Engineer: The site on this RNA methyltransferase from an unclassified Thermococcus mixes greasy side chains, charged groups and exposed backbone. A binder has to cover the greasy parts while compensating the polar ones for the water they lose.

The target is: MISIVLVEPEGPANIGMVARTMKNFGFSSLVLVNPNITEESYSYAVHAVEVLENAMIVESFEEALGLFDVAVGTTGKPGKTYIPERAPLMPWELRETLRGYSGRVGIFFGRESIGLKNDELNRLDFTVTIPTSEAYPVMNLAQAAAVILYELSKAKPEPVVDALEPATEREKEELVKIWAKLLEVLNYPKDAERREVFVKVFRKAVGKAFLYGREVHTLIGPIRRAALRLGECGDAERREV

The starting minibinder, 78 residues long, is: MLVVRIFKARYRDSPDPMLAVALIEKESGRGRASAFVELKGLSKAERREKVREAIAEVLEEEGVSLSEVEIEKLPVDD

Here is the predicted structure of the unmutated complex.
């Protein structure tokens, strides 16, 4: 399920236009974080007022973030990367990434004046940016929403028999454990305290990743086999003596 | 780490608040399950019971026991 999240939207008219755009492309789930919503918003929604009426209002970014399995941020400037391990996606790349996903997805749009803050962007799984000309890269909130929602409308699933499931906490923890085992067998880094930092960094990356359960199992296999083979190599060397 | 967070939410067309009960992955802040409790017409005792039911629902959905989580309240305890 895809929800649109407006974080502290400043323009009442923009809220209405986003709601109208949502209805145009068959989206109905709207979450508003501390919004500036007025009667002007309803005027601009026109025949999409039910999107506004059914919008959920929460008080903070943290509360909105807690409603979703996956959180995607929008950025207005393609040259900036706010999630160190992940470059911004293009709208069509986001469409394909979400195709067949059954979890709860929030698409986060920031304030008209400043967008999403850096500390907000750093907590998101992906960012998406619209490739605009360098001559005029700034887009109105509703225009940006329209581009992204149009692409996402092409990925709306038919009734899906074989939907991808998000990775569970237990699956992600198993992945982290086998990574730690591999580092132990490698004796790398040699300093045990520093090795714990490497494990902690990997755990953070796994916790922020957009992983399905199947992907976790696919990653675990090679890592487990590598750890076993390196352990066997060490055992063989000891037995030659 | 998983925590249960409880916070205020409301639908725009309703003046009556509700509580969101979310099972959260603490490090990322992302939710794994959520349930909602309408507060209209409920006594404090009834609200507590509904909140307990919502907590049980989100934990059961994810196969997590109550002993494995902490309960965190964000500004909803007035």
């Amino acid at each position: 399920m895809i929800s649109i999240v407006l974080v502290e939207p400043e323009g009442p008219a923009n809220i209405g236009m986003v709601a109208r755009t949502m209805k145009n492309f068959g989206f109905s789930s709207l979450v508003l974080v501390n919004p500036n919503i007025t009667e002007e918003s309803y005027s601009y929604a026109v025949h999409a007022v039910e999107v506004l009426e059914n919008a959920m209002i929460v008080e903070s970014f943290e509360e909105a973030l807690g409603l979703f399995d996956v959180a995607v941020g929008t950025t207005g400037k393609p040259g900036k990367t706010y999630i160190p391990e992940r470059a911004p996606l293009m709208p069509w790349e986001l469409r394909e990434t979400l195709r067949g996903y059954s979890g709860r997805v929030g698409i986060f749009f920031g304030r008209e004046s400043i967008g999403l803050k850096n500390d907000e962007l750093n907590r998101l799984d992906f960012t998406v940016t619209i490739p605009t000309s360098e001559a005029y890269p700034v887009m109105n909130l509703a225009q940006a929403a329209a581009v992204i929602l149009y692409e996402l409308s092409k990925a709306k699933p038919e009734p899906v028999v074989d939907a991808l499931e998000p990775a569970t906490e237990r699956e992600k923890e198993e992945l982290v454990k086998i990574w730690a085992k591999l580092l132990e067998v490698l004796n790398y880094p040699k300093d045990a305290e520093r090795r714990e930092v490497f494990v902690k960094v990997f755990r953070k990356a796994v916790g922020k990743a957009f992983l399905y359960g199947r992907e976790v199992h696919t990653l675990i296999g090679p890592i487990r086999r590598a750890a076993l083979r390196l352990g066997e190599c060490g055992d063989a060397e000891r037995r030659e003596v | 780490m998983l925590v249960v967070r409880i916070f205020k939410a409301r639908y725009r067309d309703s003046p009556d608040p509700m509580l969101a009960v979310a099972l959260i992955e603490k490090e990322s802040g992302r939710g794994r399950a959520s349930a909602f409790v309408e507060l209209k017409g409920l006594s404090k005792a009834e609200r507590r019971e509904k909140v307990r039911e919502a907590i049980a629902e989100v934990l059961e959905e994810e196969g997590v026991s109550l002993s494995e989580v902490e309960i965190e309240k964000l500004p909803v305890d007035d």

Analyst: All structures and outcomes here are computed, not measured. Each design is compared with the parent, the best design so far, and only improvements carry forward.

Engineer: Binder F7, in the first strand, rests against target E63 and L67, while A33, in the third, grazes target R104. What's the verdict on F7M with A33G?

Analyst: Unfavorable: much weaker predicted binding, with no reliable pose. Lost aromatic packing or a strand loosened by glycine could be responsible.

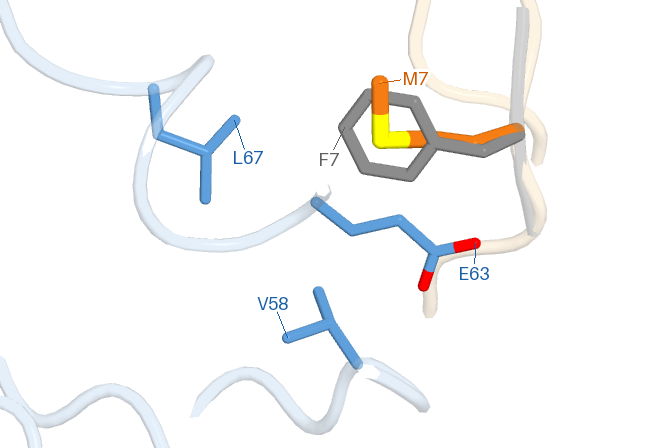
F7M overlaid on the parent's pose, with the old side chain gray, the new one orange and target V58, E63 and L67 blue. Here and below, any dashes link polar atoms that lie close in one sampled model; the discussion ignores those that don't recur across predictions.

Engineer: Binder loop residue D13 touches target E53, and their backbones hydrogen-bond. I'm worried D13G might wreck binding. Should I be?

Analyst: No, it is predicted to enhance binding greatly, and this becomes the parent. The backbone bond stays, binder Y11 gains contact with target N54, and binder S28 hydrogen-bonds to target R123. Removing a negative charge beside E53 probably relieves repulsion.

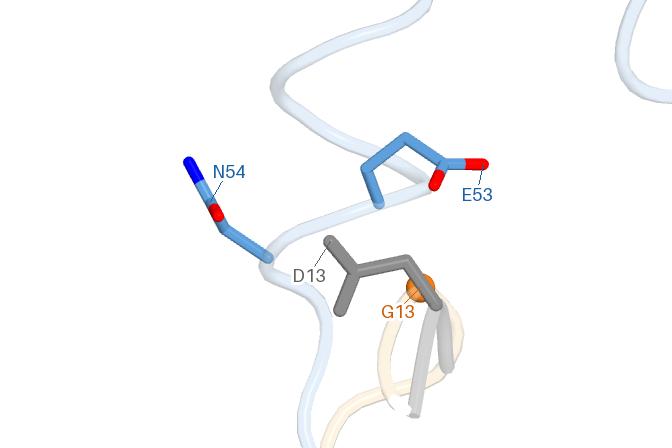
D13G beside target E53 and N54.

Engineer: That glycine holds target E53 through backbone alone. Is G13Y harmful or helpful?

Analyst: Neither; the prediction is roughly neutral, so G13 stays. Tyrosine keeps the bond and leans on E53, while binder Y11 loses target N54. Since a large ring fits, shedding aspartate probably matters more than being small.

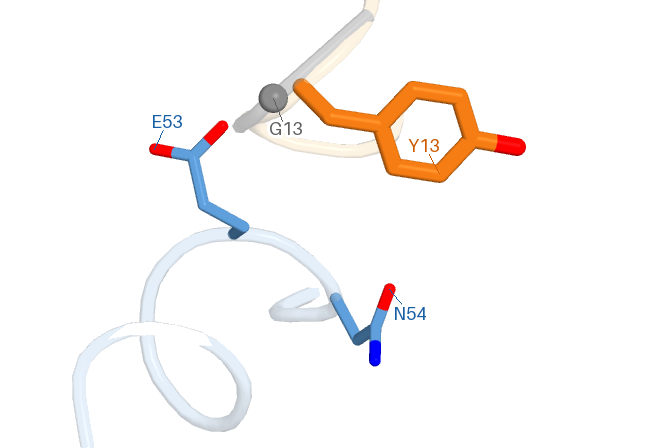
G13Y beside target E53 and N54.

Engineer: Binder loop residue R30 lies against target L65, D69, V70 and A71, bonds to the R123 backbone and forms a salt bridge with D125. What's the verdict on R30Q?

Analyst: Unfavorable: weaker predicted binding. Glutamine keeps L65 and hydrogen-bonds to D125, but neighboring binder G29 and G31 each lose a hydrogen bond. Giving up charge and reach without compensation is the likely cost.

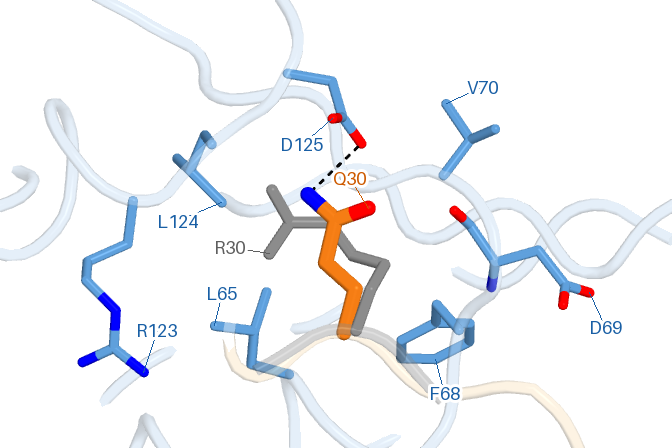
R30Q among target L65, D69, R123 and D125.

Engineer: Binder R10, in the first strand, touches target I57 and pairs with its backbone. Loop residue G31 bonds to target F68 and R104. Should I worry about R10W with G31Y?

Analyst: Yes, binding is predicted to worsen sharply, and no dependable pose emerges. A bulky ring may obstruct the close backbone approach, though either change could be at fault.

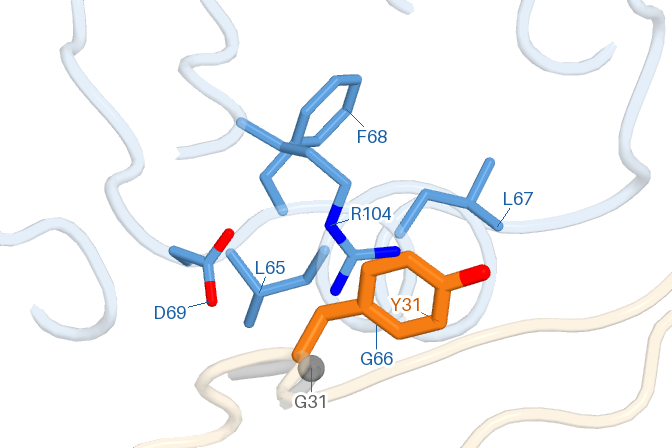
G31Y overlaid on the parent's pose near target F68, D69 and R104.

Engineer: Binder F36, in the third strand, covers target M56 and L67. Is F36Y harmful or helpful?

Analyst: Roughly neutral in the prediction, so F36 remains. Tyrosine keeps M56 but loses L67, while binder M18 reaches M56, perhaps offsetting the loss.

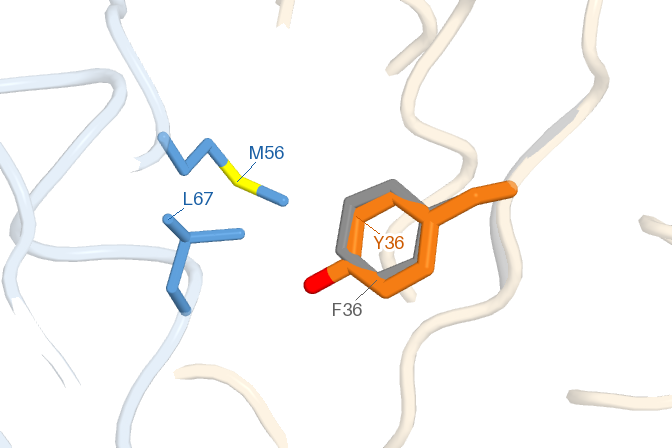
F36Y beside target M56 and L67.

Engineer: Back to binder G31, whose backbone bonds to target F68 and R104. What's the verdict on G31R?

Analyst: Unfavorable: weaker modelled binding. Arginine keeps the F68 bond, adds packing and forms a salt bridge with target D69, but loses the R104 bond and puts positive charge near that residue. Repulsion or loop strain may outweigh the added contacts.

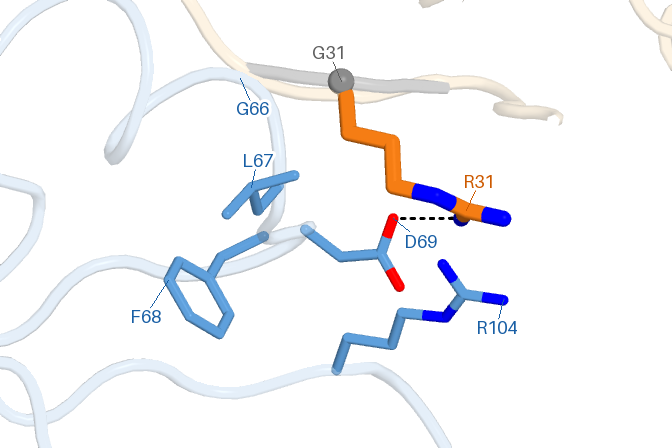
G31R near target F68, D69 and R104, with the parent overlaid on the new pose.

Engineer: Binder A9, in the first strand, touches target M56, and G13 bonds to the backbone of target E53. Might A9W with G13L wreck binding?

Analyst: Yes, predicted binding falls steeply, leaving no trustworthy pose. Position 13 tolerates tyrosine, so I suspect crowding by tryptophan, but this pair cannot establish that.

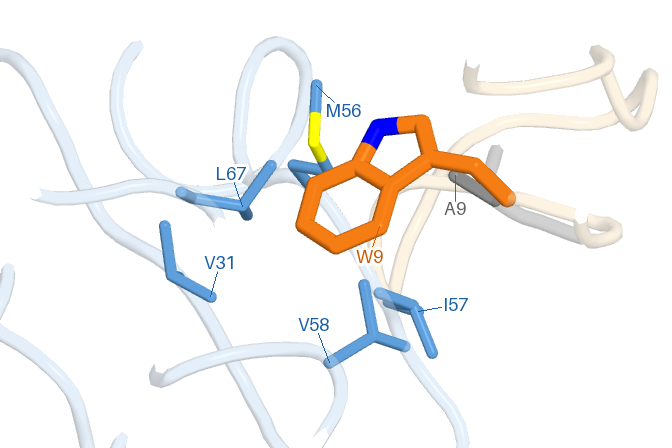
A9W overlaid on the parent's pose near target M56, I57 and V58.

Engineer: Binder loop residue E27 only brushes target R123. Is E27D harmful or helpful?

Analyst: Neither, by prediction, and the parent stands. Aspartate finds no lasting contact, and binder G29 loses its backbone bond to target G66. Position 27 seems peripheral.

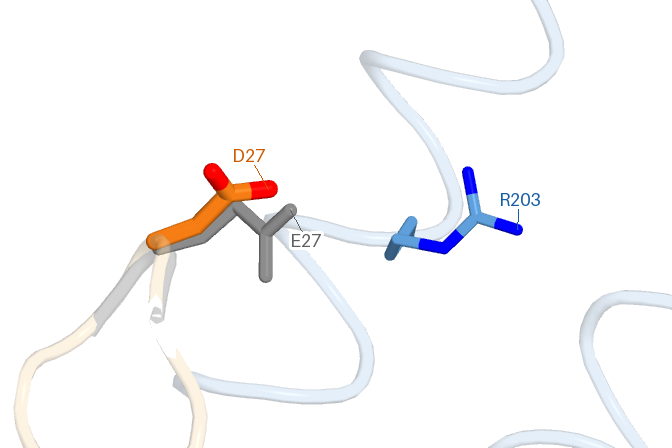
E27D with target R203, the parent overlaid on the new pose.

Engineer: Binder Y11, in the first strand, lies against target N54 and M56, while G31 bonds to target F68 and R104. What's the verdict on Y11H with G31T?

Analyst: Unfavorable: far weaker predicted binding, without a credible pose. Histidine offers less hydrophobic surface, and branched threonine may distort the loop, but their effects can't be separated.

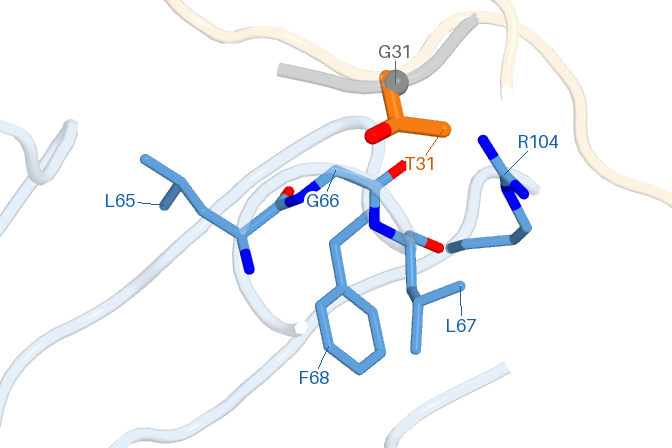
G31T overlaid on the parent's pose near target L67, F68 and R104.

Engineer: Binder loop residue R12 touches target I37, L52, E53 and I57, and hydrogen-bonds to Y42 and A55. I'm worried about R12A. Should I be?

Analyst: No, binding is expected to improve, and R12A joins the parent. Alanine keeps the I57 contact, and its backbone bonds to both A55 and Y42. Backbone apparently does the useful work, and immobilizing a long arginine may cost more than it returns.

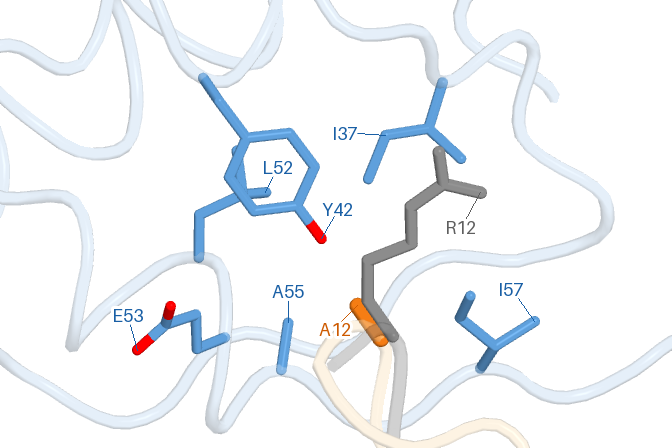
R12A near target Y42, A55 and I57, with the parent overlaid on the new pose.

Engineer: Binder K8, in the first strand, skims target I57, V58, E59 and E63. Is K8E harmful or helpful?

Analyst: Neither; predicted binding is about the same, so K8 stays. Glutamate only grazes V58 and E63, probably too lightly for the reversed charge to matter.

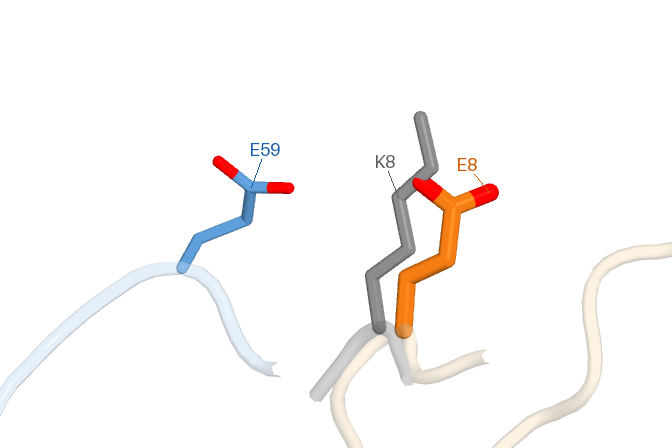
K8E near target E59.

Engineer: And the verdict on K8P, replacing that same lightly engaged lysine?

Analyst: Indifferent: no real change is predicted, and the parent stands. Proline skims the same target residues as lysine. It often disrupts strands, and the contacts don't explain why it is tolerated here.

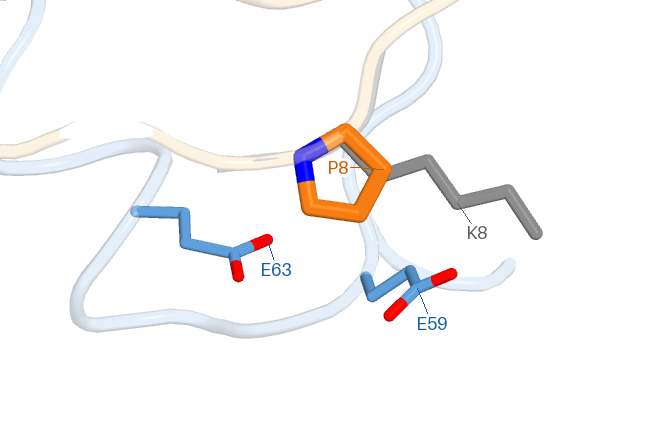
K8P near target E59 and E63.

Engineer: Binder R30 still spans target L65, D69, V70 and A71, bonding to R123 and pairing with D125. Should R30K worry me?

Analyst: No, it seems to leave predicted binding alone, so the parent is unchanged. Lysine retains L65 and the D125 salt bridge, and binder A12 gains a backbone bond to target E53. Arginine's wider contacts appear dispensable.

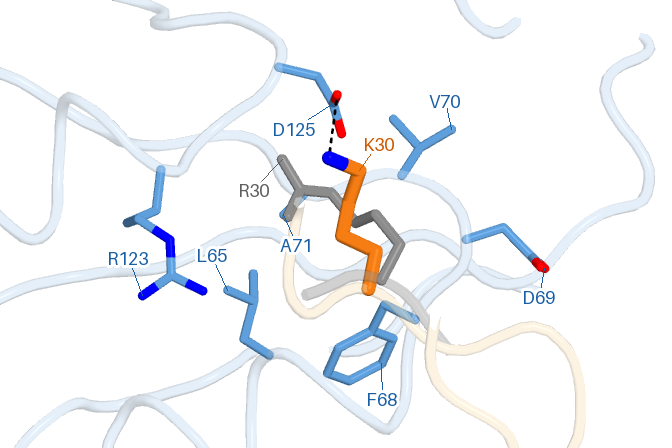
R30K among target L65, D69, R123 and D125.

Engineer: Next, R30T replaces that same arginine, alongside P75R at a binder loop position with no stable target contact. Harmful or helpful?

Analyst: Helpful in the prediction, and both carry forward. Threonine keeps only target L65, while R75 forms salt bridges with target E59 and E63. These may more than repay the lost D125 pairing, but neither change appears alone, so the credit belongs to the pair.

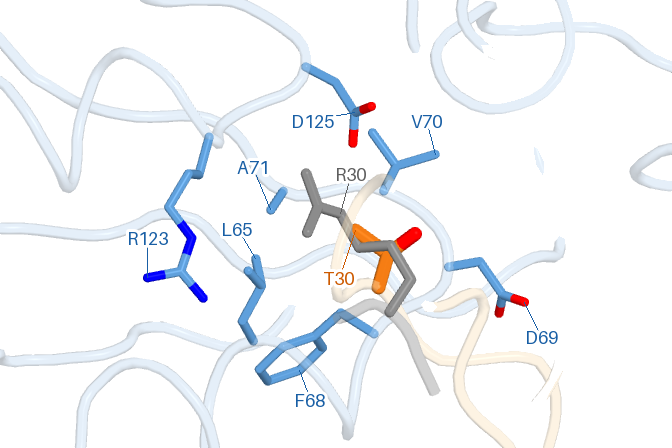
R30T among target L65, D69, R123 and D125.

Engineer: Binder loop residue S28 now makes only glancing contact with target L65, R123, G207 and K208. What's the verdict on S28N?

Analyst: Indifferent: predicted binding holds steady, and S28 stays. Asparagine just brushes L65 and R123, suggesting that either small polar residue suits this rim.

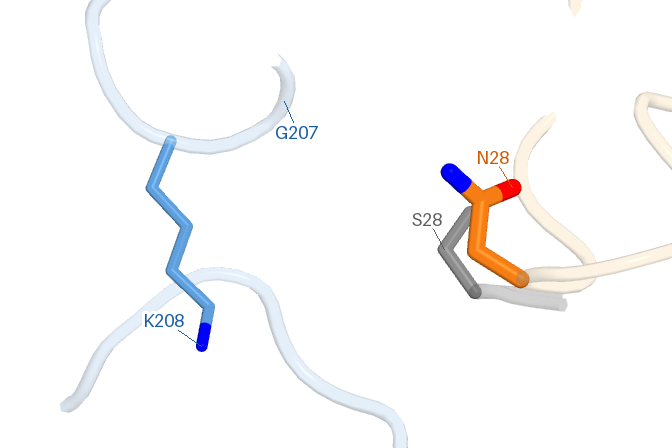
S28N near target G207 and K208.

Engineer: Binder A9 still sits against target M56. Should I worry about A9W by itself?

Analyst: Yes, binding is predicted to worsen. Tryptophan touches M56, but binder Y11 loses its own contact there. The large ring probably displaces a useful neighbor.

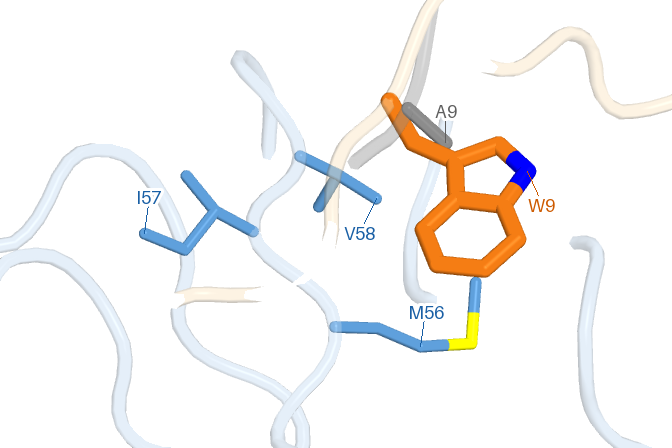
A9W beside target M56, I57 and V58.

Engineer: Binder F7 now nestles against target V58, E63 and L67. Is F7R harmful or helpful?

Analyst: Harmful, with a large predicted loss and no convincing pose. Although E63 offers an opposite charge, V58 and L67 probably need the ring's broad hydrophobic face.

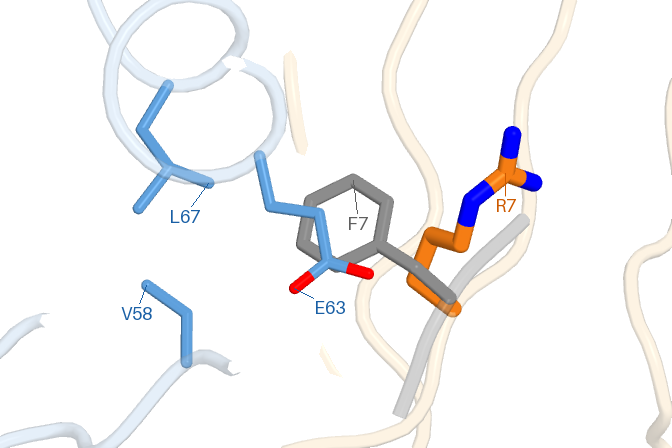
F7R overlaid on the parent's pose near target V58, E63 and L67.

Engineer: Which design ranks best overall?

Analyst: The one carrying R12A, D13G, R30T and P75R. Its predicted binding is far better than the starting design's, and its interface is modelled with confidence.

Its sequence is: MLVVRIFKARYAGSPDPMLAVALIEKESGTGRASAFVELKGLSKAERREKVREAIAEVLEEEGVSLSEVEIEKLRVDD

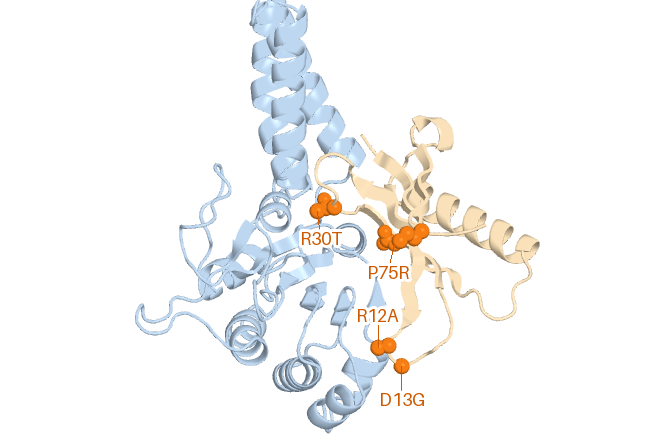
The final complex, with the target pale blue, the binder pale orange and side chains that differ from the start as orange spheres.

Engineer: So what does this target want from a binder?

Analyst: The predictions favor hydrophobic cover flanked by backbone hydrogen bonds. Binder F7, Y11 and F36, with a small A9 among them, cover target M56, V58 and L67, and tyrosine also serves at 36. Binder positions 10, 12 and 13 pair with the backbones of target I57, A55 and E53, with alanine preferred to arginine at 12 and uncharged glycine or tyrosine at 13. Binder G29 and G31 pair with target G66 and F68.

Around that center, they favor positive charge facing the target's acids: arginine or lysine at binder position 30 for D125 or, better, T30 together with R75 for E59 and E63. Binder positions 8, 27 and 28 tolerate the changes tried. The predictions argue against arginine at 7, tryptophan at 9, aspartate at 13, glutamine alone at 30, and replacing the glycine at 31.